Target, an acyl-CoA thioesterase from Betaproteobacteria: MTMSMNPRASCELFVRFSDCDPLGHLYNVRYLDYLFDGRDQHVAENYPLLRDEMRSRQRNWVIVSTDIRYLASVRHGDRVRIESSLVNVERHGVKLEIAMSDAATGHLKSVLWSQLRFVDLERNIIVNHSAPIQAFFDGVRLHTEAVFLDQRIRELKPVNTPA

Starting design, a 79-residue minibinder: SSREPQRVALRVADEPLRRNGGYDDIAIRINLSYATNSRGELVVTRIHNRVRTPKETVVYELTRAPDARPWTVREIERR

This is the structural model for those sequences.
Amino acid sequence: MTMSMNPRASCELFVRFSDCDPLGHLYNVRYLDYLFDGRDQHVAENYPLLRDEMRSRQRNWVIVSTDIRYLASVRHGDRVRIESSLVNVERHGVKLEIAMSDAATGHLKSVLWSQLRFVDLERNIIVNHSAPIQAFFDGVRLHTEAVFLDQRIRELKPVNTPA
Amino acid sequence: SSREPQRVALRVADEPLRRNGGYDDIAIRINLSYATNSRGELVVTRIHNRVRTPKETVVYELTRAPDARPWTVREIERR
Repeated sequence: MTMSMNPRASCELFVRFSDCDPLGHLYNVRYLDYLFDGRDQHVAENYPLLRDEMRSRQRNWVIVSTDIRYLASVRHGDRVRIESSLVNVERHGVKLEIAMSDAATGHLKSVLWSQLRFVDLERNIIVNHSAPIQAFFDGVRLHTEAVFLDQRIRELKPVNTPA
Repeated sequence: SSREPQRVALRVADEPLRRNGGYDDIAIRINLSYATNSRGELVVTRIHNRVRTPKETVVYELTRAPDARPWTVREIERR
């Protein structure tokens, strides 16, 4: 059974003491790990096409650039929600968005946009997605009017009834 | 892994994040030489929260030998 059900990856992670500095704050480098680990967990559980491609170790998506915002501190013992989407899809790569929010309050903590390129690992060259992978990406692409990450962050903040 | 250069870059940015105290946003851009995974650029910008203008930008060069040695970070510009 092939599942391609949810274009938005979502999971919750517990912020471990060992990932925090002596003041109890999540190290900034560990934000990256929480963000990508949440995405990777969702892919592994729900997107067998991508999971199997990555497990083949023949081709993979590699990070070539990252734009990240640190909006609020995260402390050990917090629970965070990790949500991800593809904000752009090309023939040889994707732009990935991953957002971290407080799982209880929805308070946005961090957001990244990463450009990934699809690479043949042995030949060390950029290659195009397979037709099935391309069709999957085209189908789950998030459409946003945001061109810059700061514009997107305004869209991601919780929306209450306007005054 | 493809995350290790990102991790190195973010460790360099740790001090600006700590000093921010929540008043400024920190924007970090990390660009890597794809073909060799041995060179990159880290741009750290402190942004005035209220007016959304840059306060300070520092650019670092990231390098390493082709083997699995730790990355080296060098400040090359500050504005």

The site comprised a target helix around V29–D37 and an exposed strand running from V62 to Y70. The binder's first helix lay against the target helix, while its first strand paired with the target strand through backbone hydrogen bonds. All structures were modeled, and every effect on binding is a prediction rather than a measurement.

The first variant was L32Y/A68D. Binder L32 made a backbone hydrogen bond with target V64, while A68 had no steady contact. Introduced into the starting design, the pair produced a large predicted gain in binding and was carried forward. The pose shifted, and Y32 kept the bond while packing on target I63, V64 and S65. The ring plausibly covered more of the strand, although its effect was not separated from that of D68, which made no steady contact.

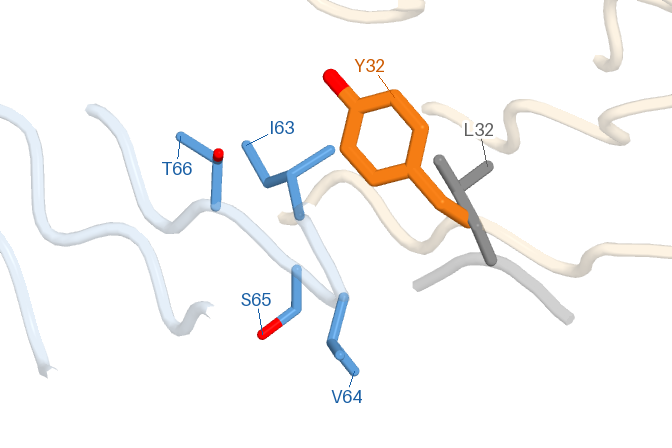
L32Y beside target I63–T66, with the old side chain gray, the new one orange and target residues blue. Throughout, dashed lines are the polar contacts of just the one model drawn; some don't hold up in repeat predictions, and the text doesn't count them.

Y32L/T72V reverted that tyrosine and changed a binder threonine with no steady target contact. For this pair, predicted binding was much lower, and no reliable pose emerged. Losing the ring's packing is a likely cause, but T72V may have contributed.

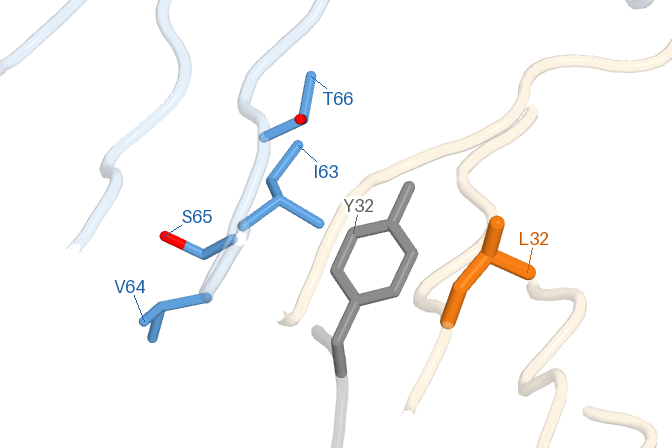
Y32L overlaid on the earlier pose, beside target I63–T66.

R7K/R18W altered the binder helix, where R7 packed on target F36 and formed salt bridges with D37 and D40, and R18 touched target Y27. The variant lost much of its predicted affinity. In a shifted pose, K7 retained only the D40 bridge and W18 lay on target N28, V29 and Y70. Lysine may span two carboxylates less readily than arginine, or tryptophan may have displaced the helix.

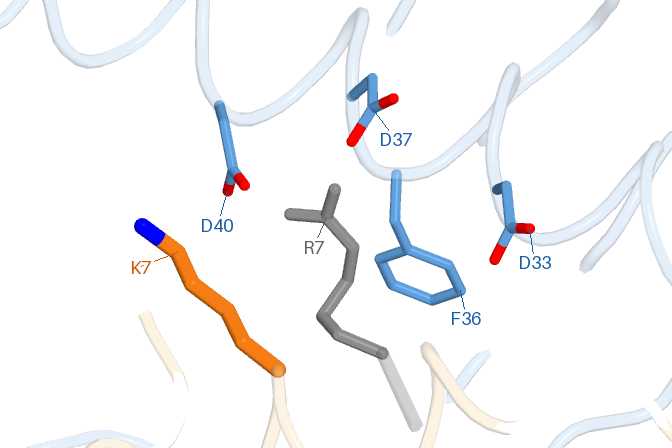
R7K with target D33, F36, D37 and D40.

R7D/Y23F changed the same arginine and a loop tyrosine that packed against and hydrogen-bonded to target S73. Introduced into the running best, it produced a large predicted loss, with no dependable pose. Aspartate would face an acidic patch and phenylalanine lacks the hydroxyl, so either could be responsible.

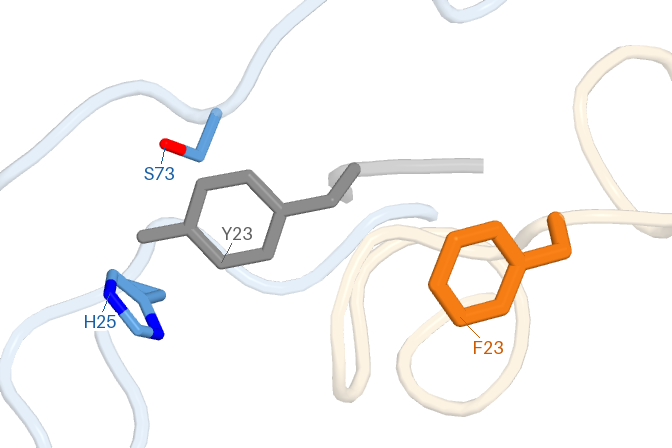
Y23F overlaid on the earlier pose, near target H25 and S73.

In R52Q/W71F, the original R52 bridged to target D150 but also lay near the like-charged R69, while W71 had no steady contact. Predicted binding was higher, and this variant became the running best. Neither new residue touched the target steadily, but the pose shifted, and binder R3 gained salt bridges with target D33 and D37 and packing on F36. Relief of repulsion may have allowed this, though the edits were not tested separately.

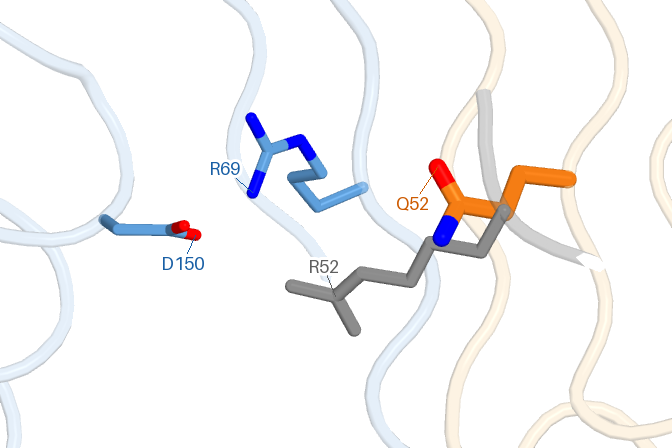
R52Q with target R69 and D150.

L17A/G40A changed a helix leucine resting on target N28 and a second-strand glycine whose backbone bonded to target N124. The variant lost substantial predicted affinity and could not be placed with confidence. Alanine may have been too short at 17, or incompatible with the backbone shape at 40.

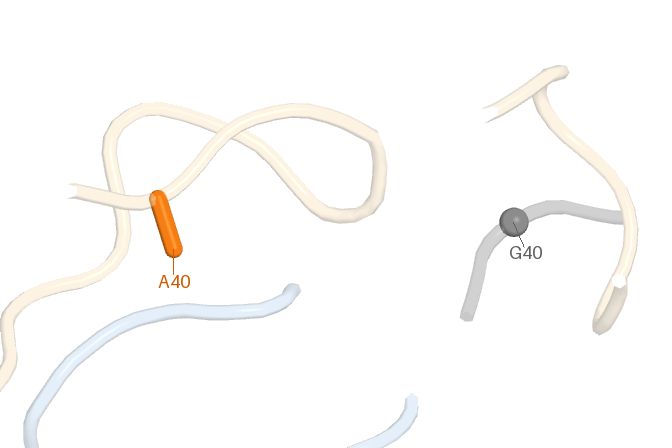
G40A overlaid on the earlier pose, with no target residue near enough to draw.

L10I/R11N altered two helix neighbors. Both packed on target V29, and L10 also touched target L32 and made a backbone bond to N28. Introduced into the running best, the edits produced a predicted loss. Both new residues still met V29, but the bond disappeared, as did contacts from binder Y23 to target N28 and Y31. Branched isoleucine may have seated the helix less well.

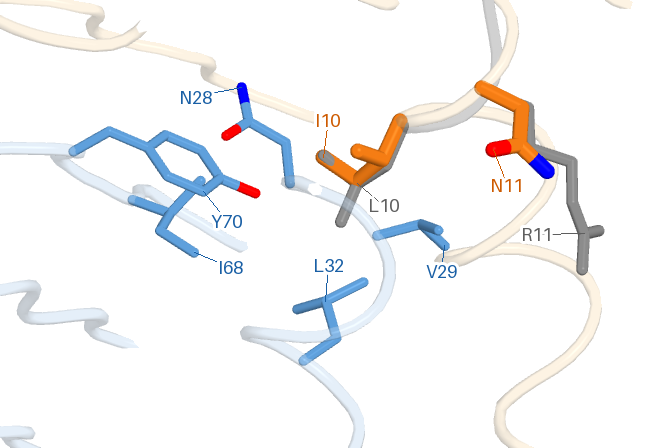
L10I/R11N with target N28, V29, L32, I68 and Y70.

L17H/I26N replaced the leucine on target N28 and a strand isoleucine that packed and paired with target Y70. Modeled binding was far lower, without a credible pose. Both edits made hydrophobic contacts more polar, which probably weakened packing.

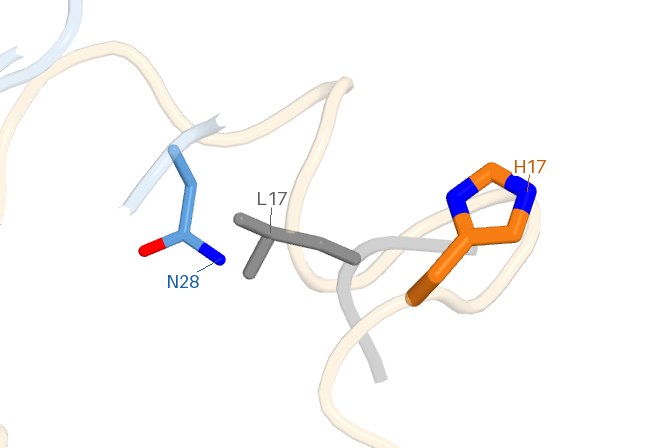
L17H overlaid on the earlier pose, beside target N28.

L10K/L42K put lysines in place of leucines that touched target V29 and L32, and target N124, respectively. The variant lost much predicted affinity. K10 added a hydrogen bond to target Y70 and K42 one to N124, while binder Y23 lost its backbone pairing with target A72. The new bonds perhaps failed to repay the cost of placing charges against nonpolar surface.

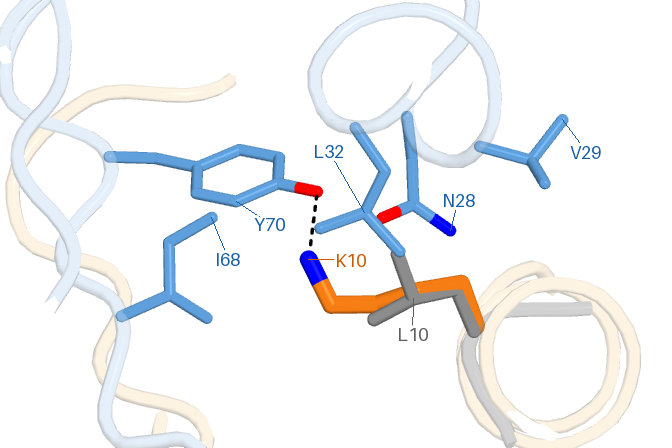
L10K with target N28, V29, L32, I68 and Y70.

Y23L/Y34F changed two tyrosines. Binder Y23 now packed on target N28, Y31 and Y70 and bonded to the N28 backbone, while Y34 packed on target V62 and I63 and bonded to the I63 backbone. Introduced into the running best, the pair produced a steep predicted loss and left the pose uncertain. Both hydroxyls were removed, suggesting that hydrophobic bulk alone was insufficient at one or both positions.

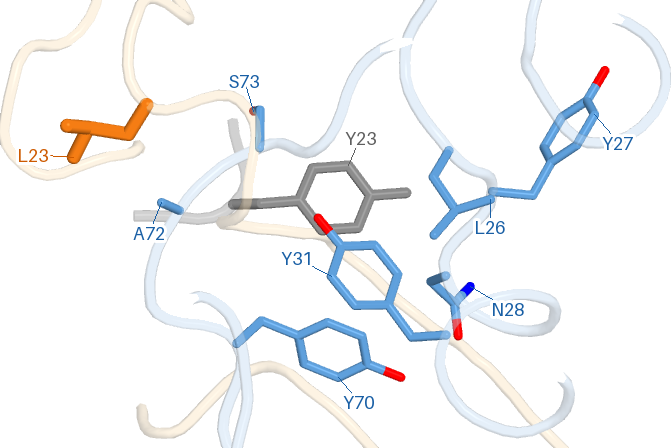
Y23L overlaid on the earlier pose, near target N28, Y31, Y70 and A72.

I30T/G40V involved two backbone contacts, from binder I30 to target T66 and from G40 to target N124. For this variant, computed binding was much lower. The pose shifted, T30 paired with target V64 instead, and V40 had no steady contact. The strand appeared to have slipped out of register, and binder R3 lost its bridge to target D33.

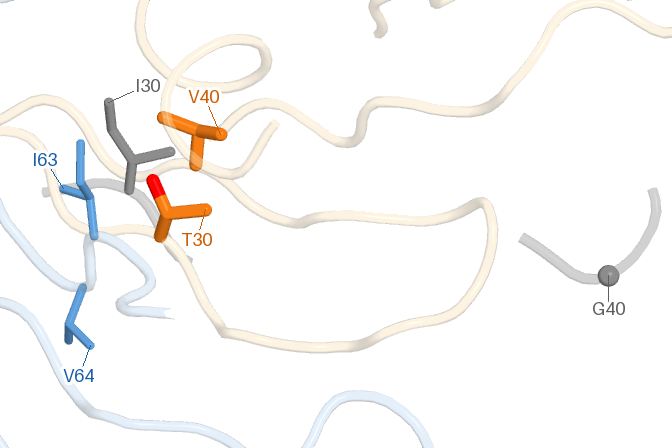
I30T/G40V near target I63 and V64, with the old binder overlaid on the new pose.

Y23D/I28M changed the loop tyrosine and an isoleucine that paired with target I68 and packed on Y70. The variant lost a great deal of predicted affinity, and no trustworthy pose was found. Aspartate could hardly reproduce the ring's packing, and methionine may have braced the strand less well.

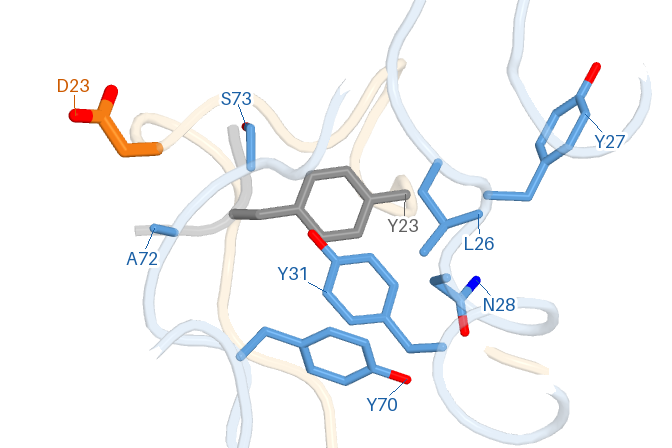
Y23D overlaid on the earlier pose, near target N28, Y31, Y70 and A72.

L10Y/Y34N altered the leucine on target V29 and L32 and the tyrosine on target V62 and I63. Introduced into the running best, it produced a large predicted loss, with no reliable placement. Tyrosine may have crowded position 10, while asparagine would give up the ring and reach at 34.

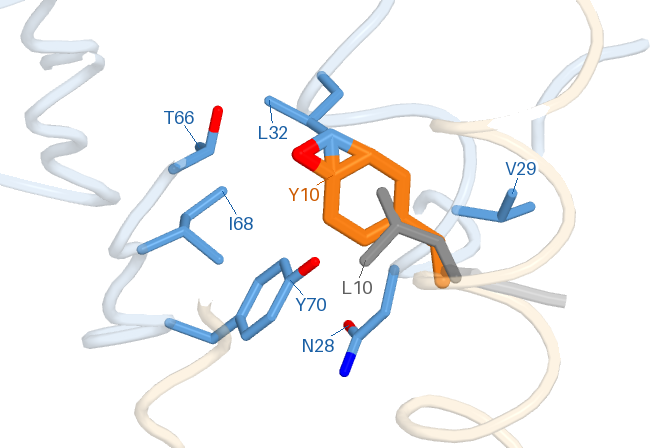
L10Y with target N28, V29, L32, T66, I68 and Y70.

D14T/Y32W changed a helix aspartate hydrogen-bonded to target N28 and the tyrosine over target I63–S65. Predicted binding was far lower. W32 added packing on target T66 and a bond to the I63 backbone, but T14 merely touched N28, and binder L10 and L17 lost their N28 contacts. Loosening around N28 may have outweighed the extra strand contacts.

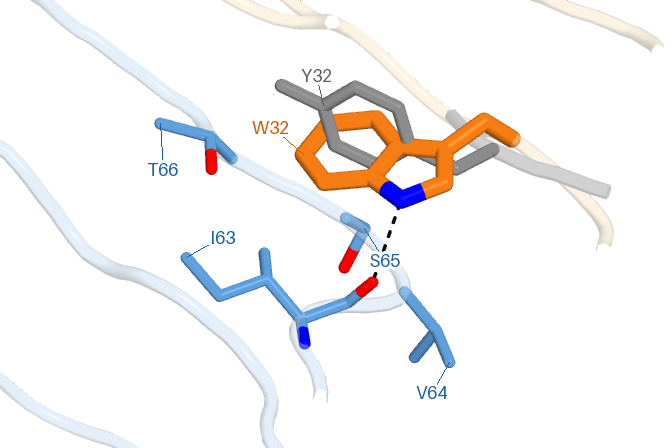
Y32W with target I63–T66.

In R7K/Y34W, the original R7 now lay on target V29, near R30, and bridged to D33, while Y34 held target V62 and I63. The variant lost much of its modeled affinity. The pose shifted, K7 kept only its V29 packing, and W34 had no steady contact. As before, lysine preserved the charge but not all of arginine's contacts, and the larger ring may have fitted poorly.

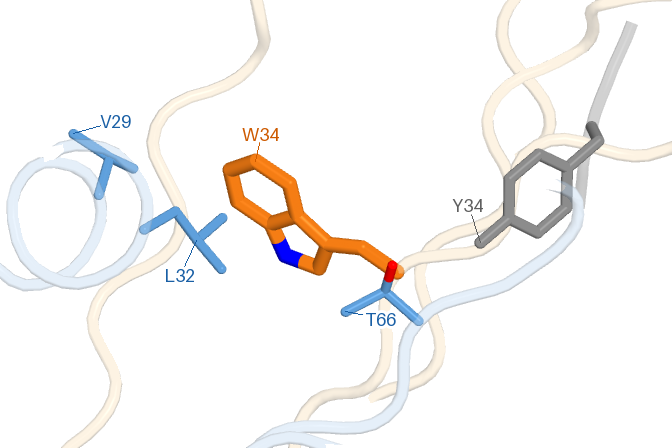
Y34W with target V29, L32 and T66, the old binder overlaid on the new pose.

A27P/L42R replaced a strand alanine touching target R69 and the leucine on target N124. Introduced into the running best, the pair produced a large predicted loss and no convincing pose. Proline probably distorted the pairing strand, although a positive charge at 42 had also accompanied an earlier loss.

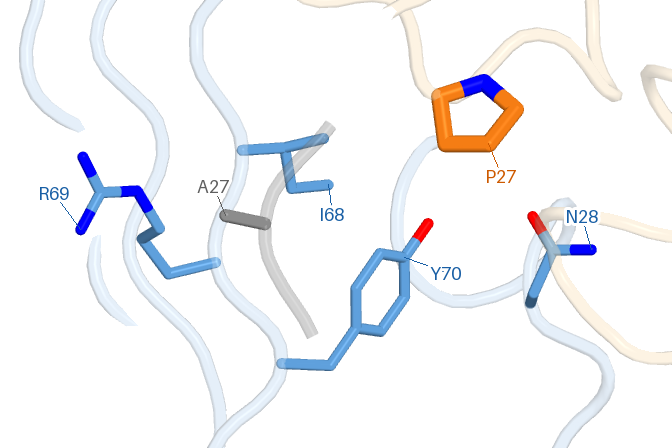
A27P overlaid on the earlier pose, near target N28 and I68–Y70.

I28A/Y34F trimmed the isoleucine on target Y70 and the tyrosine bonded to the target I63 backbone. Expected binding was much lower, and the pose was unresolved. Reduced packing, the missing hydroxyl or both could account for this.

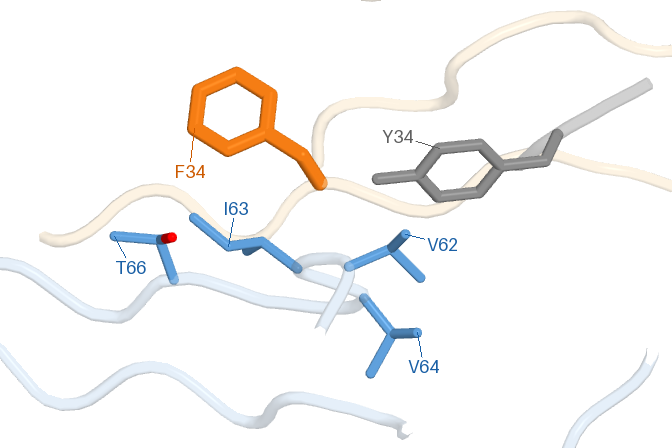
Y34F overlaid on the earlier pose, near target V62, I63, V64 and T66.

The overall best design carried L32Y/A68D/R52Q/W71F. It was predicted to bind far better than the start, with a confidently modeled interface.

Final design: SSREPQRVALRVADEPLRRNGGYDDIAIRINYSYATNSRGELVVTRIHNRVQTPKETVVYELTRAPDDRPFTVREIERR

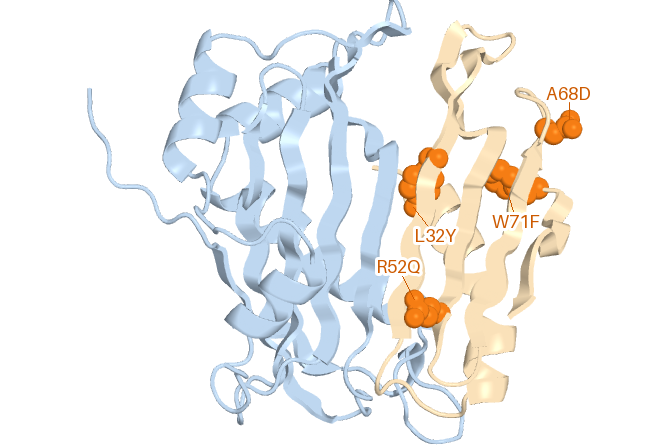
The final complex, with the target pale blue, the binder pale orange and side chains differing from the start as orange spheres.

The predictions favor a binder strand paired in register with target V64, T66, I68 and Y70, with isoleucines at binder positions 26, 28 and 30 and tyrosines at 32 and 34 over target V62–S65. On the helix side, they favor arginines at 3 and 7 facing the target's acidic patch, leucine at 10 on target V29 and L32, and D14 and L17 around target N28. Binder Y23 lies against target N28, Y31 and Y70, and G40 and L42 meet target N124. A neutral residue at 52 may spare repulsion from target R69.

Because edits came in pairs, these individual preferences remain inferences. The models argue against proline in the pairing strand, positive charges replacing contact leucines, shrinking or enlarging the interface tyrosines, and added side-chain contacts that come at the expense of the network around target N28.